# Editing a minibinder against a bacterial SDR family oxidoreductase

The target is a bacterial SDR family oxidoreductase: MASSRPPRIWRWRSGSGSWGIFRGRPRWTRWCCGRRRGSGRSIGVSEGGRASGAGDARPRRTALVTGATGGIGEAVARRLAADGFKVYAGGRRKGRLGRLAAEIGGVALPFDVTVEAEVKGARALVESGGARLDVLVNAAGVFDLAPVVETREETLGRNLAVNLAGVANVTRAFLPGMLEAASGLVINVGSVAGWRAFPDNAAYSASKYGLRGFHDVLLEELRGTGVRACLLEPGAVDTALWDPLDPDSAPHLPDRTEMLRPLDVARAVGFVAGLPRTVAVPLLRIERA

The starting minibinder: DAEEDLKDALMEEILRLGRKVLRWAYRNGKEAVYNEAVYQLQKLHNLRDDTPVEELRAFIAELKAFATANGVDPDAPESEDAAN

In silico complex, binder last:
């Protein structure tokens, strides 16, 4: 008697084979020593004291947004462009990136966060543009639901590769320039699923809990460096990532009208990015009221 | 462009058929069918700009076969399921 299900057993195929999580000794002692020994207090650099035009002639501040063709990433890219940033729109969908970049006066930067060579190429392109990166927004992500007993190797591997190893890859590529300049901001887009358990979230939550761990270590290493980081943890956000799930027809899932909008996340990013360099927001949680 | 429009239409058809299967499986307590349908549909996130039209058509054919194998008429209007 034929089964009512497809007879195929699909094997895990991972993009994570190259996502070697950094295992070297932490460099935190060098970063701590780079805290400008002597005071730990910001030395007042008076623009008036040097007749400095330092900020006046500089190119626009630059931002890279990964996942810029996703709902959150696109809204973030548009918001930062509206705030006056030169935005590099990063992602895999070349056609969509090109259209977005044209609309916001930014730069399309096609690359896959899970492919280290492509990440290095993206860094080279940003740097060849004469810009140091002022803001990095790690918004690339995938979202796969399955019960634990159905969480296949490729599902887990895919979520870990994009949502965690990809963030590590991009951060590793761009953080050194920020540290050398003693200036920069890394915004990691987390999730409520990174600190609260929900059914069917095993792969996604593992990746977002892991991102929180990565981010907390990043915060400790950034102390005294002049570089800031923020973990932004939204509740459910109405994006195309929900399309395969049809949440409005699934009573166990939130309706789209009960979700945050991508614009709500973009406003939070704009708030953090607009703060004075002396102000940090290490963790920002937003949710539907 | 005509190819982009065709791909958009094929994507809309995949999502329409997917919703039909998910709603049917949920209403009928067919958890294994529901979970398999979710797994298959989530593969849509792997598609690229250069994915051939033929690959999208193959996806539709496979989803129709899956629906039929589970007693879901892939050609029935979607609104009939919502009216119940």
């Amino acid at each position: 008697m034929a089964s009512s299900r497809p007879p195929r057993i699909w094997r895990w195929r991972s993009g994570s084979g190259s996502w070697g999580i950094f295992r070297g000794r932490p460099r935190w002692t060098r970063w701590c020593c780079g805290r400008r020994r002597g005071s730990g207090r910001s030395i007042g650099v008076s623009e008036g004291g040097r007749a400095s035009g330092a900020g006046d002639a500089r190119p626009r501040r630059t931002a890279l947004v990964t996942g810029a063709t996703g709902g959150i990433g696109e809204a973030v890219a548009r918001r930062l462009a509206a705030d006056g940033f030169k935005v590099y729109a990063g992602g895999r969908r070349k056609g969509r990136l090109g259209r977005l970049a044209a609309e916001i006066g930014g730069v399309a930067l096609p690359f896959d966060v899970t492919v280290e060579a492509e990440v290095k190429g993206a860094r080279a392109l940003v740097e060849s543009g004469g810009a140091r990166l002022d803001v990095l927004v790690n918004a690339a992500g995938v979202f796969d639901l399955a019960p634990v007993v159905e969480t296949r190797e490729e599902t887990l591997g895919r979520n870990l590769a994009v949502n965690l190893a990809g963030v590590a890859n991009v951060t590793r590529a761009f953080l050194p320039g920020m540290l050398e300049a003693a200036s920069g901001l890394v915004i990691n887009v987390g999730s409520v699923a990174g600190w609260r358990a929900f059914p069917d979230n095993a792969a996604y939550s593992a990746s977002k809990y892991g991102l929180r761990g990565f981010h907390d270590v990043l915060l400790e290493e950034l102390r005294g460096t002049g570089v800031r980081a923020c973990l932004l943890e939204p509740g459910a956000v109405d994006t195309a990532l929900w399309d395969p799930l049809d949440p409005d027809s699934a009573p166990h899932l939130p309706d789209r009208t009960e979700m945050l909008r991508p614009l709500d996340v973009a406003r939070a990013v704009g708030f953090v990015a607009g703060l004075p360099r002396t102000v940090a927001v290490p963790l920002l949680r937003i949710e539907r009221a | 462009d005509a190819e982009e429009d065709l791909k958009d239409a094929l994507m809309e058809e995949i999502l329409r058929l997917g919703r039909k299967v998910l709603r049917w499986a949920y209403r009928n307590g067919k958890e294994a069918v529901y979970n398999e349908a979710v797994y298959q549909l989530q593969k849509l996130h792997n598609l690229r700009d250069d994915t051939p039209v033929e690959e999208l058509r193959a996806f539709i054919a496979e989803l129709k076969a899956f629906a039929t194998a589970n007693g879901v008429d892939p050609d029935a209007p979607e609104s009939e399921d919502a009216a119940n």

All structures and binding outcomes here are computed predictions, untested by experiment.

## Variant 1: D49R

Binder D49, on helix 2, rests against target R93 and hydrogen-bonds to the backbone of K94 and G95. If D49R goes ahead, the starting design is predicted to remain by far the better binder. The variant cannot be placed reliably on the target. Arginine probably fails to replace a carboxylate that suits both the backbone amides and the positive charge around them.

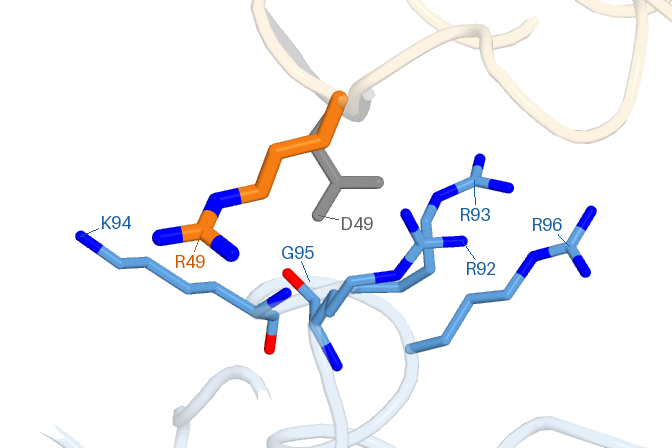
D49R, laid onto the earlier pose, with the old side chain gray, the new one orange and target R92 through R96 blue. Only one of the repeated predictions is pictured each time, with dashes for its possible hydrogen bonds; some don't hold up in repeat predictions, and the text doesn't count them.

## Variant 2: R23L and Q42W

Binder R23, on helix 1, forms a salt bridge with target D246 and a hydrogen bond with S249. Binder Q42, on helix 2, lies against target D144 and hydrogen-bonds to the L145 backbone. Once R23L and Q42W are introduced, predicted binding weakens, so the starting design stays. No dependable pose emerges. Lost polar bonds or the bulk of tryptophan could be responsible, but the edits cannot be separated.

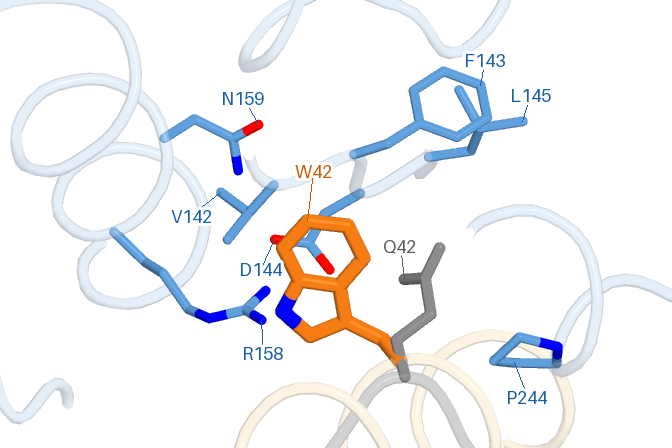
Q42W, laid onto the earlier pose, near target D144, L145 and P244.

## Variant 3: N35R and H45Q

On helix 2, binder N35 touches target P147 and E150. Binder H45 sits against target L241 and P244, and hydrogen-bonds to the L241 backbone and, through its own backbone, to R92. With N35R and H45Q, the variant likely ranks above the starting design in predicted binding, and both edits carry forward.

In an adjusted pose, R35 lies along target W19, I21 and P147 and pairs with D200. Q45 keeps the bond to target R92, meets V142, and hydrogen-bonds to D144 and the F143 backbone. Either set of contacts could explain the gain.

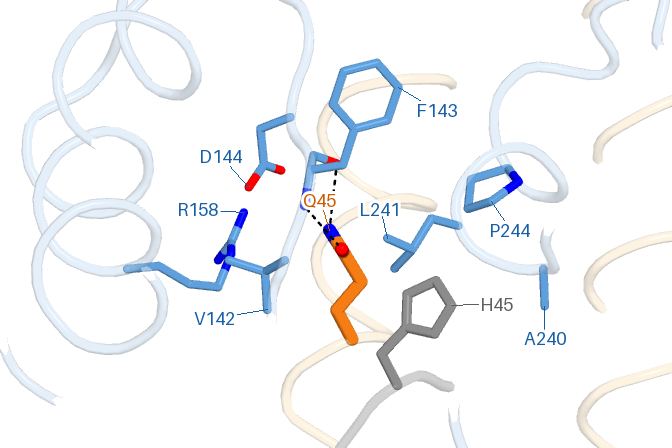
H45Q among target V142, F143, D144, L241 and P244.

## Variant 4: L41I and E62F

Binder L41, on helix 2, touches target P244, while binder E62, on helix 3, lies against target W10 and W12. If L41I and E62F go ahead, the best design so far is expected to remain the better binder. I41 still reaches the proline, but F62 finds no lasting partner, and binder Y26 and R35 lose target F22 and I21, respectively. Thinner packing may be the cost, though neither edit is isolated.

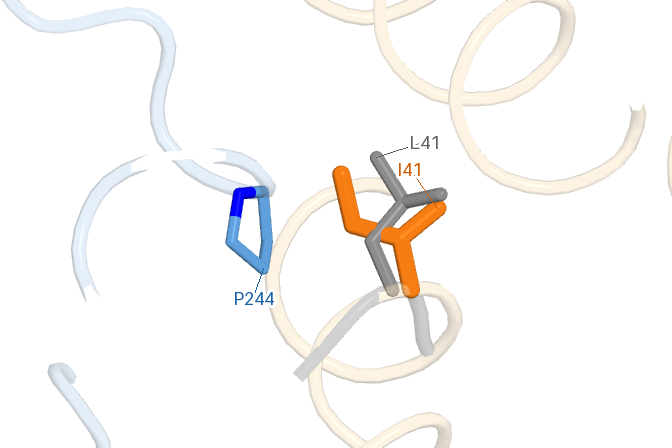
L41I beside target P244.

## Variant 5: R23N

Binder R23 still holds target D246 and S249. Once R23N is introduced, the design becomes a much weaker binder in the prediction. Asparagine only grazes those partners, and the binder moves, losing its R35 contacts with target D200 and I21 and its Y26 contact with target F22. A short, neutral amide probably cannot anchor helix 1 as arginine does.

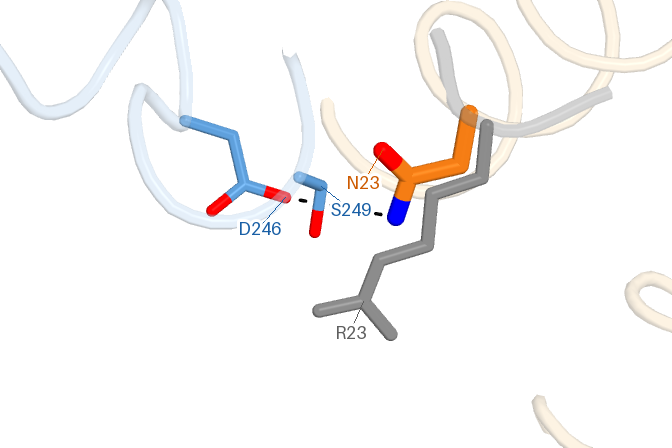
R23N opposite target D246 and S249.

## Variant 6: N46Y

Binder N46, on helix 2, only brushes target R92 and R158. With N46Y, the variant likely ranks above the best design so far in computed binding, and the edit is kept. Tyrosine settles against target V142, D144 and R158 and hydrogen-bonds to D144. The ring appears to fill space that asparagine leaves empty, enough to offset a repositioning that takes binder R35 off target I21 and binder D49 off its packing with target K94.

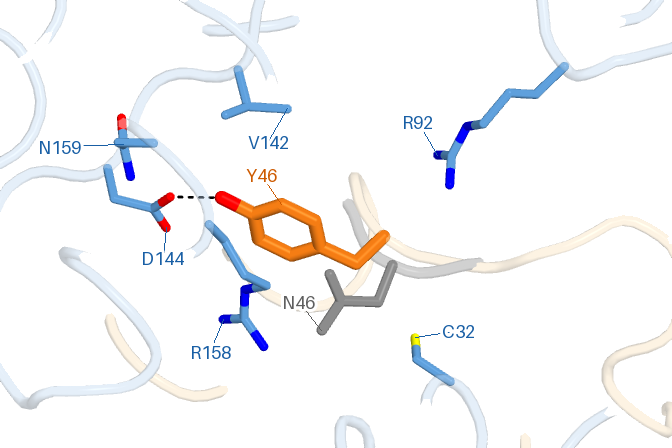
N46Y near target V142, D144 and R158, with the old binder laid onto the new pose.

## Variant 7: Q42E

Binder Q42 lies against target D144 and bonds to the L145 backbone. If Q42E goes ahead, the best design so far is predicted to stay far ahead. Both contacts survive in an altered pose, but a carboxylate now sits beside target D144. Since the side chain hardly changes shape, charge repulsion is the likely cause.

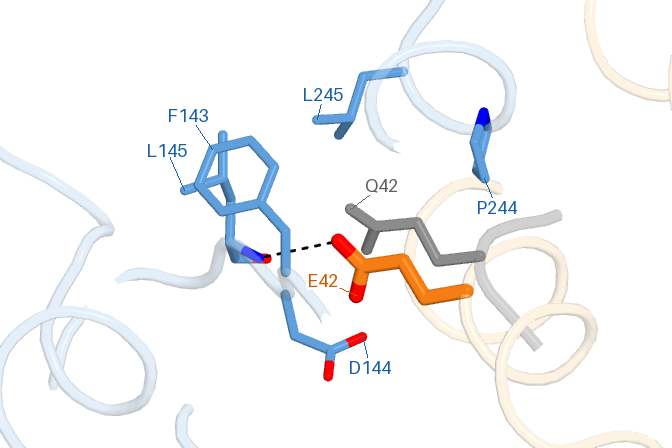
Q42E beside target D144 and L145.

## Variant 8: L47D and R48Q

Late in helix 2, binder L47 bonds through its backbone to target R92. Binder R48 pairs with target D112 but also sits near the positive R92. Once L47D and R48Q are introduced, predicted binding tightens, and both carry forward.

The new residues offer little directly: D47 lies near the like-charged target E154, and Q48 skims target R93. As the binder resettles, its E4 bonds to the target K94 backbone, its D5 pairs with target R99, and its L15 reaches target P244, although its Q45 leaves target V142, F143 and D144. Less positive charge beside a basic patch plausibly helps, and either edit could contribute.

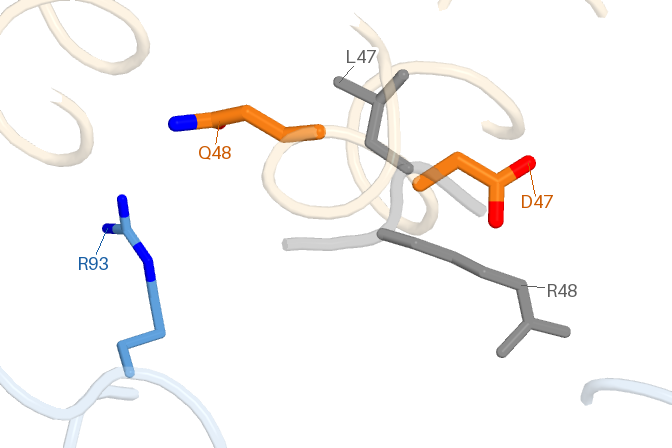
R48Q and L47D with target R93, the old binder laid onto the new pose.

## Variant 9: D50N and E80I

Binder D50, on helix 2, grazes target R92, and binder E80, in a loop, has no regular partner. With D50N and E80I, the variant likely ranks alongside the best design so far in predicted binding and is not kept. Neither new residue engages the target, though the binder moves and its L63 meets target W12. Both positions seem peripheral.

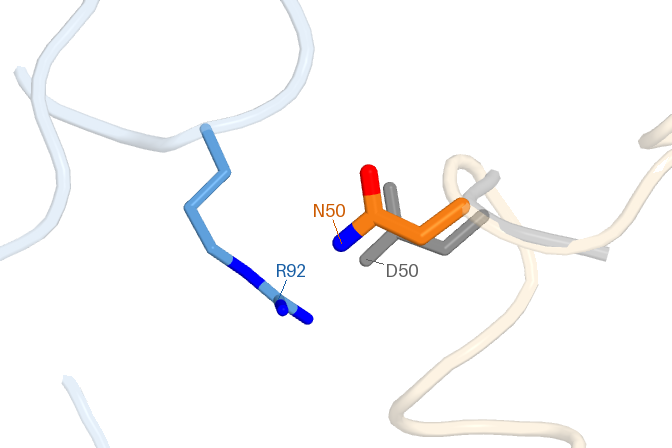
D50N near target R92.

## Variant 10: E4D and V38R

Binder E4, early in helix 1, touches target R93 and G95 and hydrogen-bonds to the backbone of K94, G95 and R96. Binder V38, on helix 2, contacts target L245. If E4D and V38R go ahead, the best design so far is expected to remain the stronger binder.

The shorter D4 loses the backbone bonds. R38 touches target L145 and L245 and pairs with D200, but binder L22, E31 and Y34 lose packing as the pose changes. New salt bridges apparently do not repay these losses, which could stem from either edit.

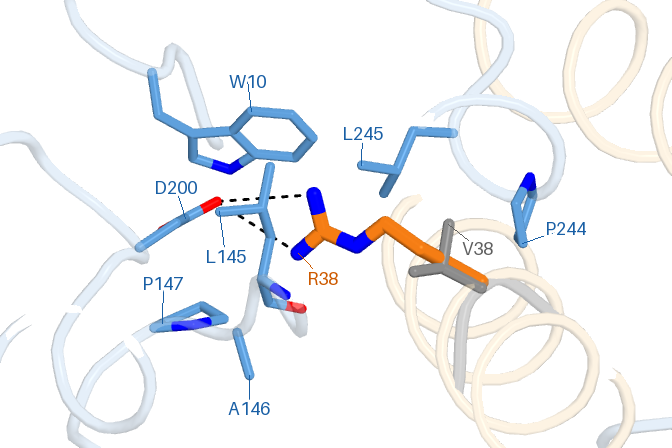
V38R near target L145, D200 and L245, with the old binder laid onto the new pose.

## Variant 11: E62K

Binder E62 now only skims target P7, I9 and W10. Once E62K is introduced, modelled binding is neither tighter nor weaker, and E62 stays. Lysine makes no persistent contact, and binder E31 and Y34 slip off target W19 and H252, respectively. The position is probably too loosely engaged for its charge to matter.

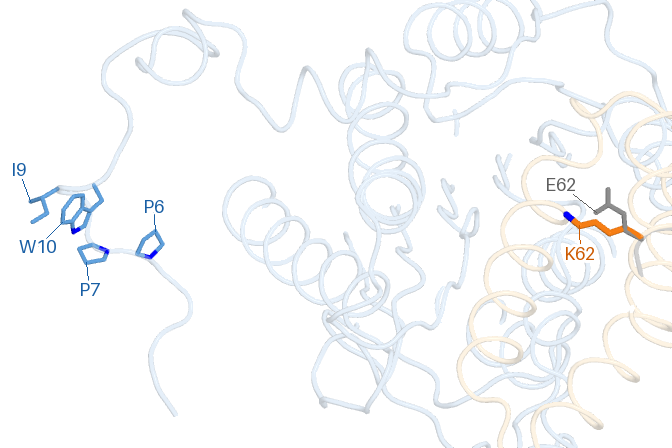
E62K near target P7, I9 and W10.

## Variant 12: L15Y and Q45H

Binder L15, on helix 1, rests on target D243 and P244. Binder Q45 touches the same proline and bonds to the target A240 backbone. With L15Y and Q45H, the variant likely ranks below the best design so far in predicted binding.

Y15 keeps the leucine's partners, while H45 touches target A240 and P244 without the hydrogen bond. Next door, binder Y46 trades target R92 and V162 for F143 and L241. That disturbance may be the cost, though this pair alone cannot assign it.

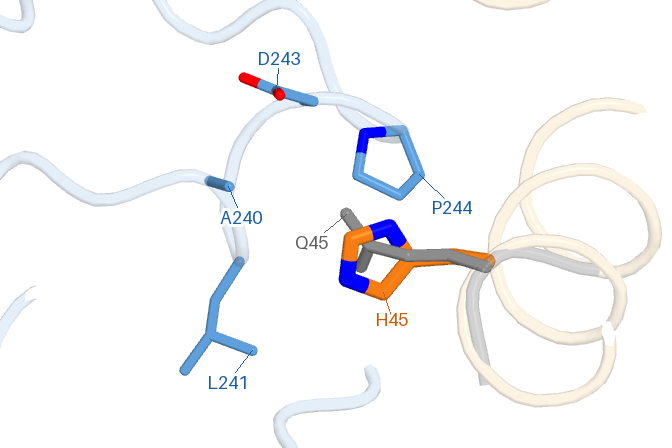
Q45H among target A240, L241 and P244.

## Variant 13: L15Y

Here binder L15, against target D243 and P244, changes alone. If L15Y goes ahead, the best design so far is predicted to be matched, so leucine stays. Tyrosine keeps the same partners, suggesting room for either side chain. This points to Q45H as the liability in the previous variant, at least alongside Y15.

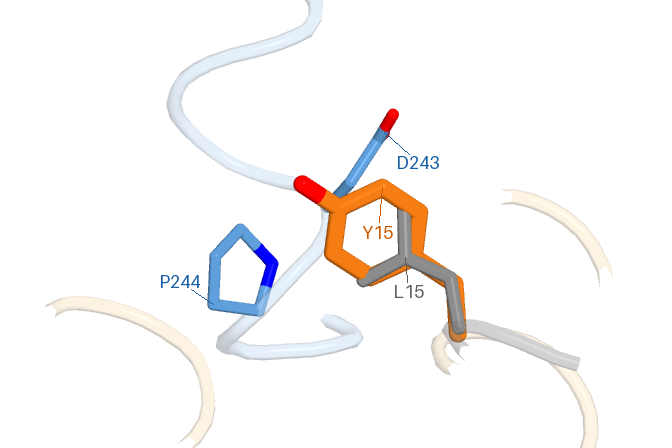
L15Y against target D243 and P244.

## Variant 14: V21I and Y26R

On helix 1, binder V21 touches target W10, and binder Y26 lies against target F22 and P251 while hydrogen-bonding to H252. Once V21I and Y26R are introduced, predicted binding is about unchanged, and neither is kept. I21 loses the tryptophan, R26 turns to target S249 and bonds to its backbone, and packing thins elsewhere. The contacts do not readily explain why this costs so little.

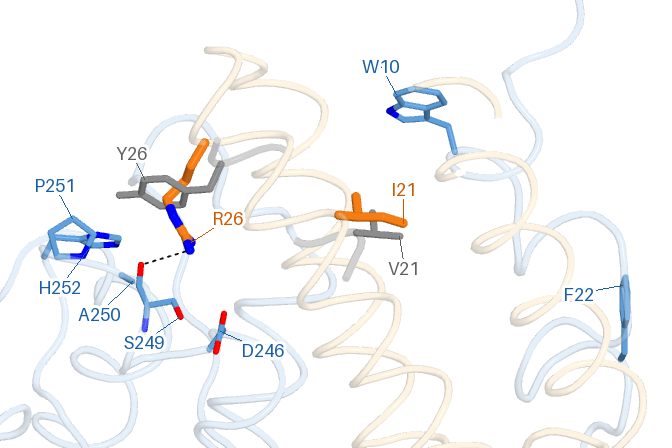
Y26R and V21I with target W10, F22, S249, P251 and H252.

## Variant 15: Y34A and Q42I

On helix 2, binder Y34 contacts target I21 and H252. Binder Q42 touches target D144 and P244 and bonds to the L145 backbone. With Y34A and Q42I, the variant likely falls below the best design so far in computed binding. A34 no longer holds the target, I42 keeps the packing without the hydrogen bond, and binder R35 switches from target D200 to E150. Losing either the ring or the amide could account for the drop.

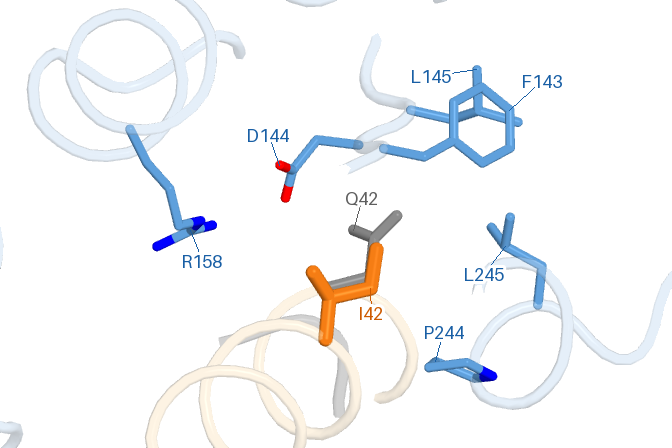
Q42I beside target D144, L145 and P244.

## Variant 16: R23K and A25L

Binder R23 bonds to target D246 and S249, while nearby binder A25 just brushes target F22. If R23K and A25L go ahead, the best design so far is predicted to remain much the better binder. K23 scarcely reaches the arginine's partners, L25 finds none, and binder L22, Y34 and V38 lose packing. Together with R23N, this suggests that arginine's reach and bonding geometry matter beyond charge, although A25L may share the blame.

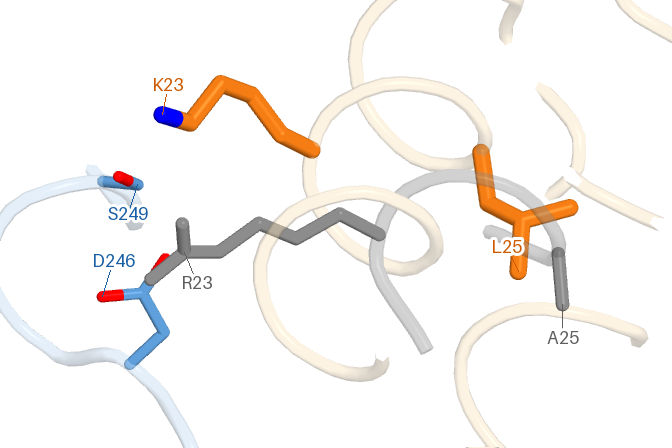
R23K and A25L with target D246 and S249.

## The final design and what the predictions favor

The best design overall is variant 8, which carries N35R, H45Q, N46Y, L47D and R48Q. It has a confidently modelled interface and is predicted to bind far better than the start.

Its sequence: DAEEDLKDALMEEILRLGRKVLRWAYRNGKEAVYREAVYQLQKLQYDQDDTPVEELRAFIAELKAFATANGVDPDAPESEDAAN

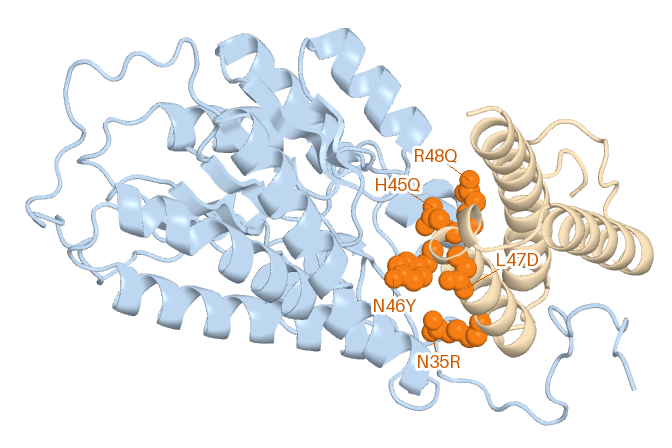
The final complex, with the target pale blue, the binder pale orange and the side chains changed from the start as orange spheres.

Binder helices 1 and 2 carry most of the interface. Facing the target's basic stretch from R92 to R99, the predictions favor acidic binder residues: E4, D5, D8 and especially D49. D47 and Q48 are supported only as a pair. Opposite target D246 and S249, binder position 23 does best with arginine.

Along helix 2, the predictions favor neutral glutamines at 42 and 45, which bond to target backbone, and a tyrosine at 46 to fill the space by target V142 and R158. Binder R35 adds a salt bridge to target D200, though its benefit is never isolated. Binder L15, L22, V38 and L41 provide nonpolar cover for target P244 and L245.

Binder positions 15, 21, 26, 50, 62 and 80 tolerate some change without predicted gain. The clearest things to avoid are arginine at 49, a negative charge at 42, and a shorter side chain in place of R23.